Biochemist: How does a small helical binder grip a surface where alanines and leucines lie among charged side chains? It has to cover the greasy parts without stranding a charge away from water. The target is an alkylhydroperoxidase from Actinomycetes.

Target sequence: MDAIRAVRHDHLQKAIAAGGVDPKLLALVHLRASQINSCSACVHASVAGGRKAGDTDERLHNVAAWREAPFYTDAERAALALAEAATRLQDGAEGVTDAIWEEANAHFTEEQIGAINLEIALTNFFNRINRTIKEPAGRTWG

Starting binder: SFEAFIKAFKPMFKALLKAAGKSKKVRKTLIEEMFEMLNEELKKNGEPEMTKEEFLELFKDVIEDN

Predicted complex (target, then binder):
């Protein structure tokens, strides 16, 4: 028995969904973190998930430029800022600042914040596994 | 071994619950999904599945600590 292999993405997505965050936003958060971590399998899955949730190619294609692109709400921008700061952990860097945390909490309920935090944490977990084993893009996950 | 599996599974479960924070709905569903994932792994390895009551008792320190 292997505790790491027991952790299944499909089961954990159900817990994230229970927080009541728009699936389009969850996919954007997943996509942005996956781009930063350069996980091709994860980027591919994020785009597929965003389209399935009904998002547009315009929003999916432009998410790396979310600061300038006019396609996102202030709430979505707050979640993307949180995702970037929680993903770009650097020795000596501040990471998630109080300002970033407070802005996210101003736009989302406690239930939604729990789902967003869990999405970010799990995205980063799977990004690192898939980058280490060089998981190819286009493969579906069970 | 089962004991080694549980020893590794508990810290991961605790970390996921901490990420869910104060979200009662996310935490509740996460507990349910962790139970199902544990039983899928037990079944895959030919081990007896755990009842919900056995699971909650075994992991009560993780669940109640959060």
């Amino acid at each position: 028995m292997d505790a790491i292999r027991a952790v299944r993405h499909d089961h954990l997505q159900k817990a994230i969904a229970a927080g009541g965050v728009d699936p389009k936003l969850l996919a954007l958060v997943h996509l942005r973190a996956s781009q930063i971590n350069s996980c091709s399998a994860c980027v591919h899955a994020s785009v597929a998930g965003g389209r399935k949730a009904g998002d547009t190619d315009e929003r999916l294609h432009n998410v790396a430029a979310w600061r300038e692109a006019p396609f996102y709400t202030d709430a979505e921008r707050a979640a993307l800022a949180l995702a970037e700061a929680a993903t770009r952990l650097q020795d000596g860097a501040e990471g998630v600042t109080d300002a970033i945390w407070e802005e996210a909490n101003a736009h989302f309920t406690e239930e939604q914040i729990g789902a967003i935090n869990l999405e970010i944490a799990l995205t980063n977990f799977f990004n690192r596994i898939n980058r280490t084993i060089k998981e190819p893009a286009g493969r579906t996950w069970g | 071994s089962f004991e080694a599996f549980i020893k590794a599974f508990k810290p991961m479960f605790k970390a996921l619950l901490k990420a869910a924070g104060k979200s009662k709905k996310v935490r509740k569903t996460l507990i349910e999904e962790m139970f199902e994932m544990l039983n899928e792994e037990l079944k895959k390895n030919g081990e007896p599945e755990m009842t919900k009551e056995e699971f909650l008792e075994l992991f009560k320190d993780v669940i109640e600590d959060n």

Structural biologist: The binder's first two helices and the loop between them meet the target's N-terminal stretch and a helix running from around Glu110 to Leu122. Every structure and outcome here is computed, so each verdict reflects a model's view of the interface and not a measurement.

Biochemist: What does T29V do in the binder's second helix?

Structural biologist: It is predicted to be beneficial, and becomes the running best. Like the threonine, Val29 rests against the target's Lys14, Ala15 and Ala18. Trading a hydroxyl for a methyl probably suits this patch of alanines and lysine's hydrocarbon stem.

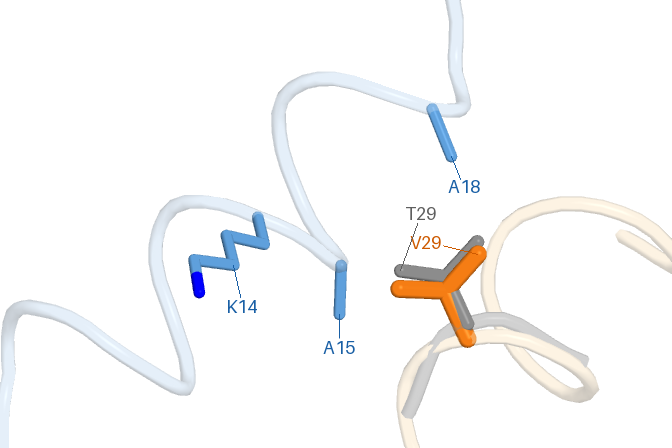
T29V beside target Lys14, Ala15 and Ala18, with the old side chain gray, the new one orange and target residues blue. In every panel, a dashed line is a polar contact in that particular model; only those that persist from model to model count as bonds in the text.

Biochemist: And S23A, in the loop before that helix?

Structural biologist: It comes out ahead in the prediction and is carried forward. Ser23's hydrogen bonds to the target's Glu111 disappear, but Ala23 stays in contact, and the backbone of binder Val26 now bonds to that glutamate, joining those of Lys24 and Lys25. Glu111 may be better placed to cap the start of the helix.

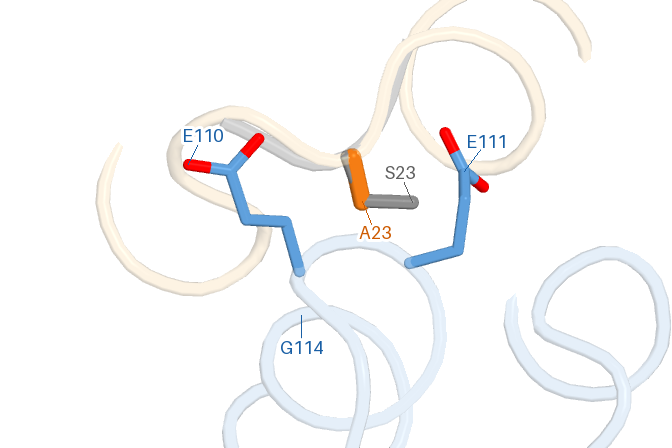
S23A with target Glu110, Glu111 and Gly114.

Biochemist: What about K22R, next door?

Structural biologist: It is predicted to be neutral, so Lys22 stays. Arginine keeps the contact with target Glu110 and adds a salt bridge, which may be worth little with water competing.

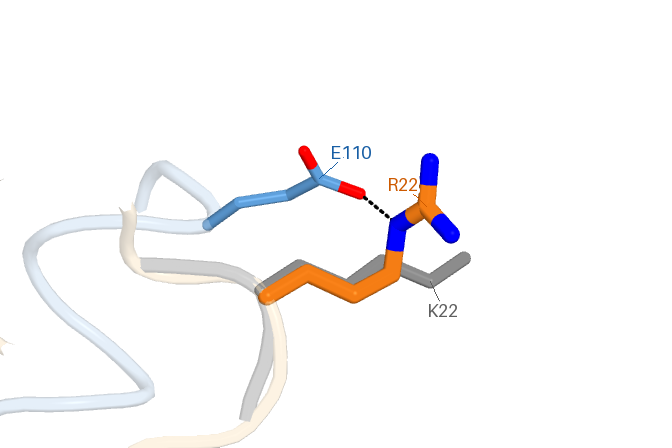
K22R with target Glu110.

Biochemist: K52F, in the third helix?

Structural biologist: The prediction is essentially unchanged. Neither side chain makes lasting contact with the target, and the lysine remains.

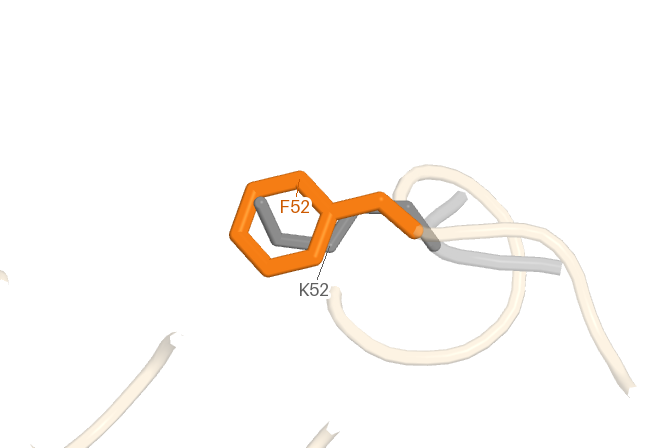
K52F, with no target residue near enough to draw.

Biochemist: Suppose F2Q, A19M and V29A come together.

Structural biologist: That variant is predicted to bind far more weakly. Gln2 still meets target Met1, and Met19 reaches beyond Leu118 to Asn117 and Ala121. Ala29 keeps Ala15 but loses Lys14 and Ala18. Lost coverage or crowding could be responsible, but the swaps cannot be separated here.

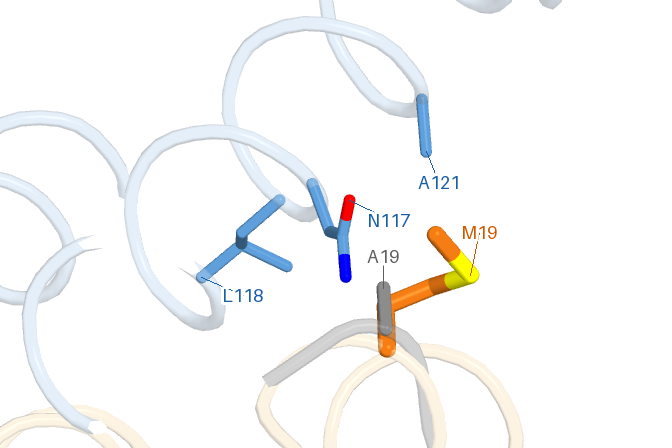
A19M with target Asn117, Leu118 and Ala121.

Biochemist: How about V29P, E40Y and E41A, all in the second helix?

Structural biologist: They come out far behind in the prediction, with no reliable placement of the binder from which to read new contacts. Proline can disrupt a helix, and the glutamates had polar links to the target's Arg8, His11 and Asp2, so there are several suspects.

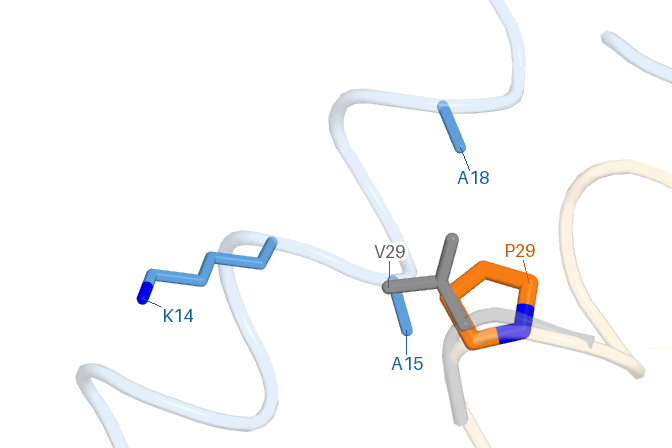
V29P with target Lys14, Ala15 and Ala18.

Biochemist: And E36Q?

Structural biologist: Predicted binding hardly moves. Either side chain only grazes target His11, so the charge seems unimportant, and Glu36 stays.

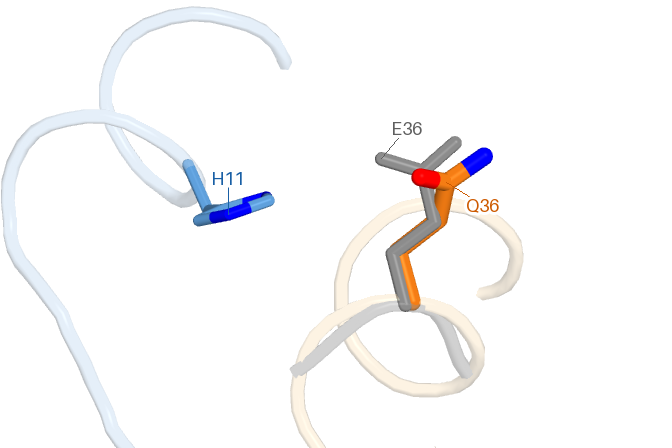
E36Q with target His11.

Biochemist: What happens with L30Y?

Structural biologist: It is predicted to be deleterious. Leu30 lies against target Ala15, and tyrosine adds Leu12, while binder Met37 loses touch with target Ala6. The larger, polar-tipped ring may fit this nonpolar spot awkwardly despite its reach.

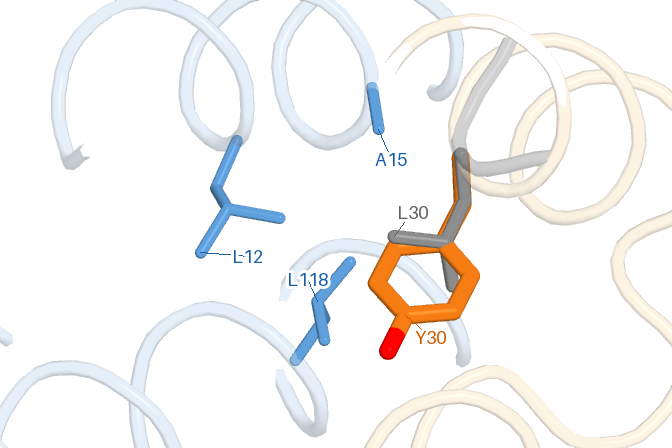
L30Y with target Leu12, Ala15 and Leu118.

Biochemist: Take F5V, A20S and E36Y together.

Structural biologist: The variant is predicted to bind far worse. Phe5 covers the target's Met1, Asp2, Ala3 and Ala6, whereas valine holds none of them, and binder Phe2 and Met12 also lose contacts nearby. Positions 20 and 36 stay marginal. Losing the ring is the likeliest cause, though it is not isolated.

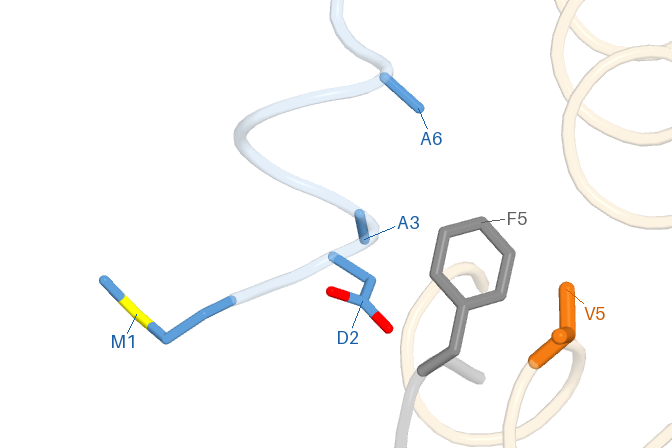
F5V with target Met1, Asp2, Ala3 and Ala6.

Biochemist: K7R, in the first helix?

Structural biologist: Its predicted effect is neutral, and it is not kept. Neither residue engages the target. Binder Glu40 loses its salt bridge to target Arg8, at no evident cost.

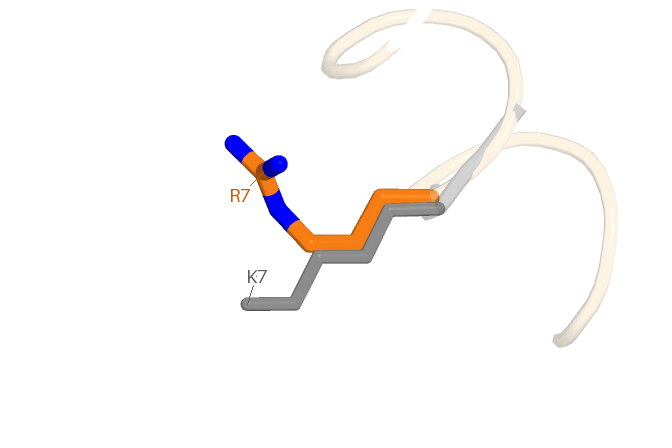
K7R, with no target residue close enough to show.

Biochemist: What does A19Y do?

Structural biologist: It is predicted to bind more weakly. Ala19 sits against target Leu118, and tyrosine extends to Asn117 and Ala121, as methionine did. Both variants fall behind in the prediction, which suggests that bulk here hinders the helices from settling together.

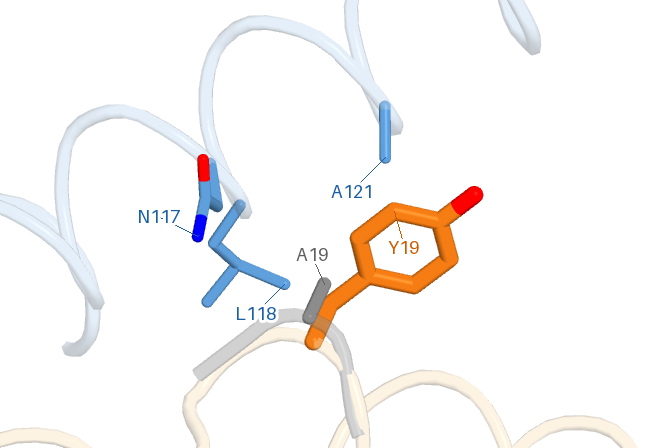
A19Y with target Asn117, Leu118 and Ala121.

Biochemist: And E41L?

Structural biologist: This swap comes out behind in the prediction. Glu41 touches target Met1 and Ala6 and hydrogen-bonds to the backbone of Asp2. Leucine keeps only Ala6, and binder Phe2 and Glu47 lose Met1 too. That hydrogen bond may steady the target's N-terminus.

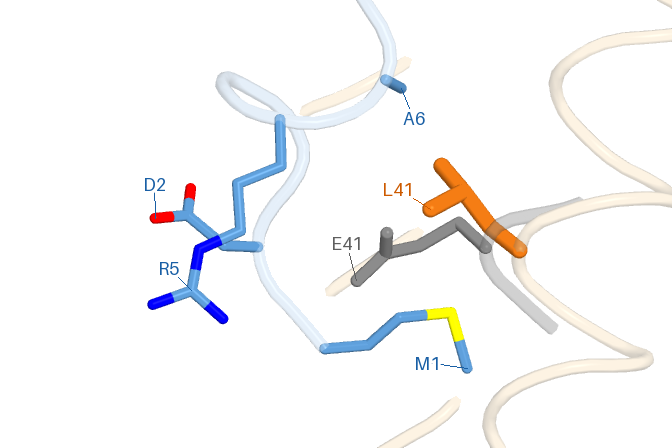
E41L with target Met1, Asp2, Arg5 and Ala6.

Biochemist: How do A8S, M12L and E40S fare as a set?

Structural biologist: They are predicted to be neutral overall, and are left aside. Ser8, like alanine, just brushes target Ala3. Leu12 keeps Val7 but gives up methionine's contacts with Ala3 and Ile4, and Ser40 drops the links to Arg8 and His11. Those contacts look dispensable, unless the effects offset one another.

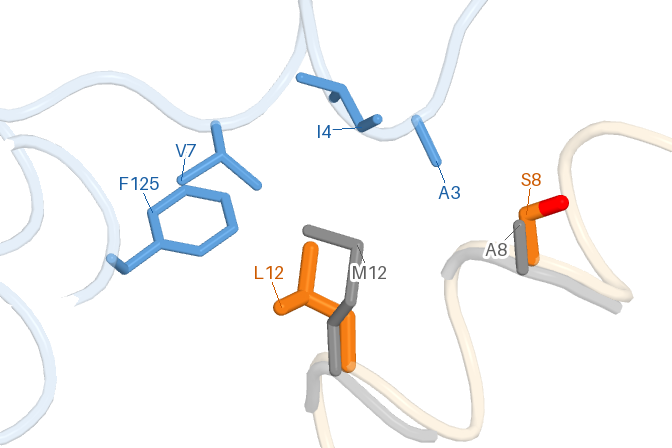
M12L and A8S with target Ala3, Ile4, Val7 and Phe125.

Biochemist: What about A8E alone?

Structural biologist: There is no real change in the prediction, so the running best stands. Where alanine skimmed target Ala3, glutamate comes near the like charge of Asp2, apparently without a net penalty.

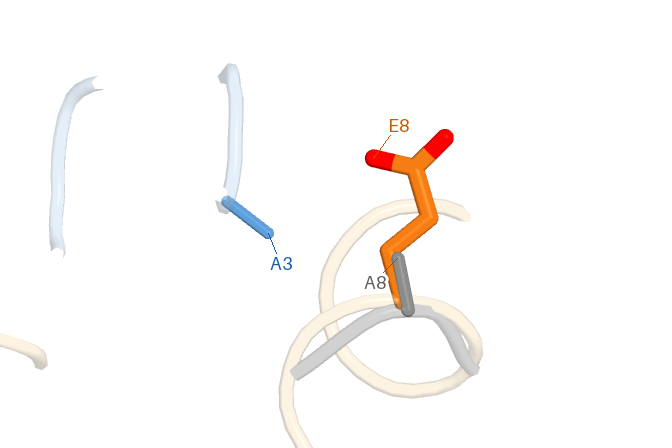
A8E with target Ala3.

Biochemist: And A20N, K22R and E33D?

Structural biologist: The combination is predicted to be strongly deleterious, and the modelled complex is too uncertain to interpret. Glu33 hydrogen-bonds to target His11 and lies against Lys14, and aspartate might fall short. K22R alone is neutral in the prediction, but Asn20 could share the blame.

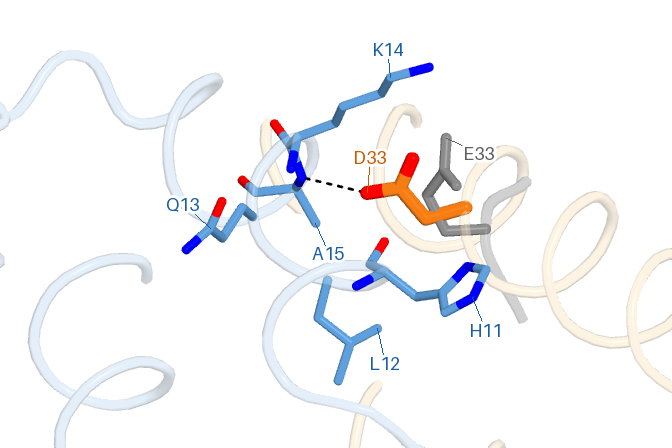
E33D with target His11, Leu12, Gln13, Lys14 and Ala15.

Biochemist: What does E40I do?

Structural biologist: It comes out level in the prediction, and Glu40 stays. Isoleucine leans on target Arg8 and His11 in place of the salt bridge and hydrogen bond, another sign that those bonds are optional.

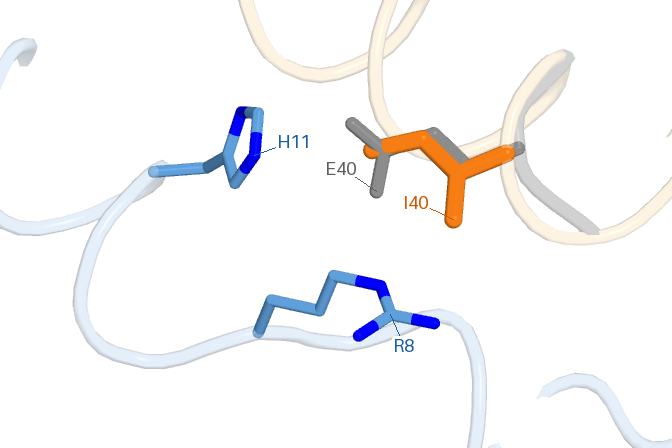
E40I with target Arg8 and His11.

Biochemist: F2S, near the binder's N-terminus?

Structural biologist: It is predicted to bind worse. Serine loses the ring's contact with target Met1, binder Glu47 also lets go of Met1, and Glu41 loses its bond to the Asp2 backbone. Phe2 seems to help hold this corner together.

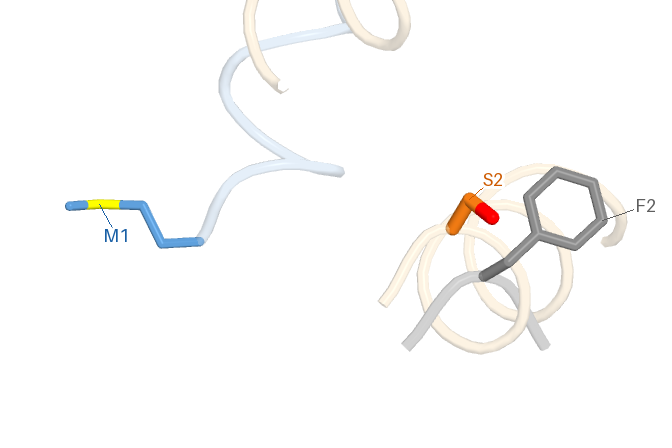
F2S with target Met1.

Biochemist: And A8E with M12I and A20K?

Structural biologist: This variant is predicted to bind more tightly and becomes the running best. Ile12 keeps methionine's contacts with target Ala3, Ile4 and Val7, while Glu8 and Lys20 only skim Ala3 and Gly114. Elsewhere, binder Leu16 gains target Leu12, and binder Ala23 gains Gly114. A8E alone is neutral in the prediction, but the contacts do not reveal which swap or combination helps.

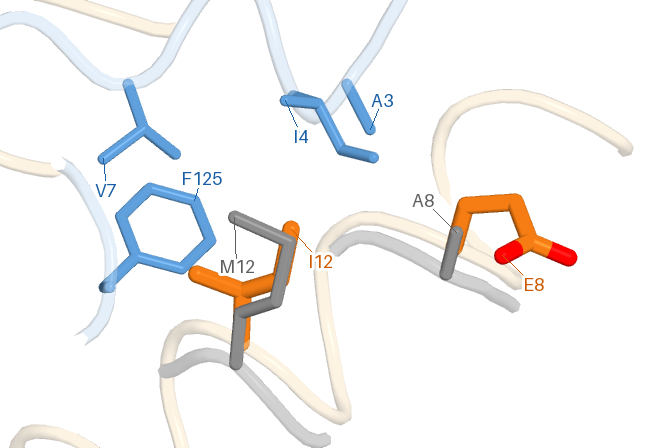
M12I and A8E with target Ala3, Ile4, Val7 and Phe125.

Biochemist: Which design is best overall?

Structural biologist: That one, carrying A8E, M12I, A20K, S23A and T29V. It is predicted to bind far better than the start, with a confidently modelled interface.

Final binder: SFEAFIKEFKPIFKALLKAKGKAKKVRKVLIEEMFEMLNEELKKNGEPEMTKEEFLELFKDVIEDN

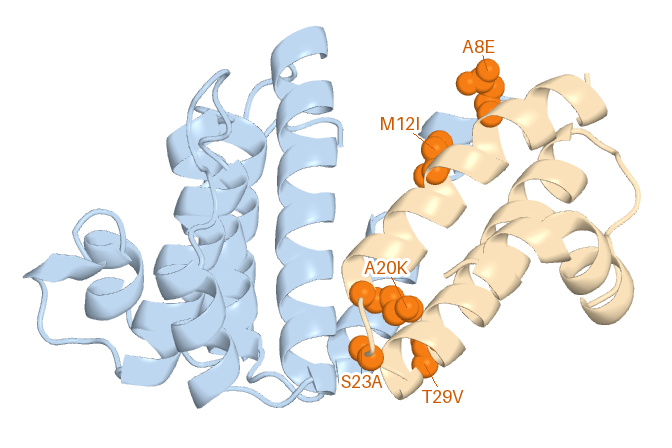
The final complex, with the target pale blue, the binder pale orange and side chains that differ from the start as orange spheres.

Biochemist: So what does this target want from a binder?

Structural biologist: The predictions favor closely fitting nonpolar side chains: Val29 and Leu30 over the target's Ala15 region, a small Ala19 against Leu118, and Phe2, probably with Phe5, at the target's N-terminus. Binder Ile12, Leu16 and Met37 fill out the hydrophobic face, though their individual worth is untested.

They also favor a few well-placed polar links: Glu41 to the target's Asp2 backbone, possibly Glu33 to His11, and Ala23 with the second helix's opening backbone offered to Glu111. Salt bridges from binder positions 22 and 40 bring little predicted benefit. Avoid bulk at 19, tyrosine at 30, serine at 2 and leucine at 41, and be wary of shrinking 5, 29 or 33 or putting proline in the second helix.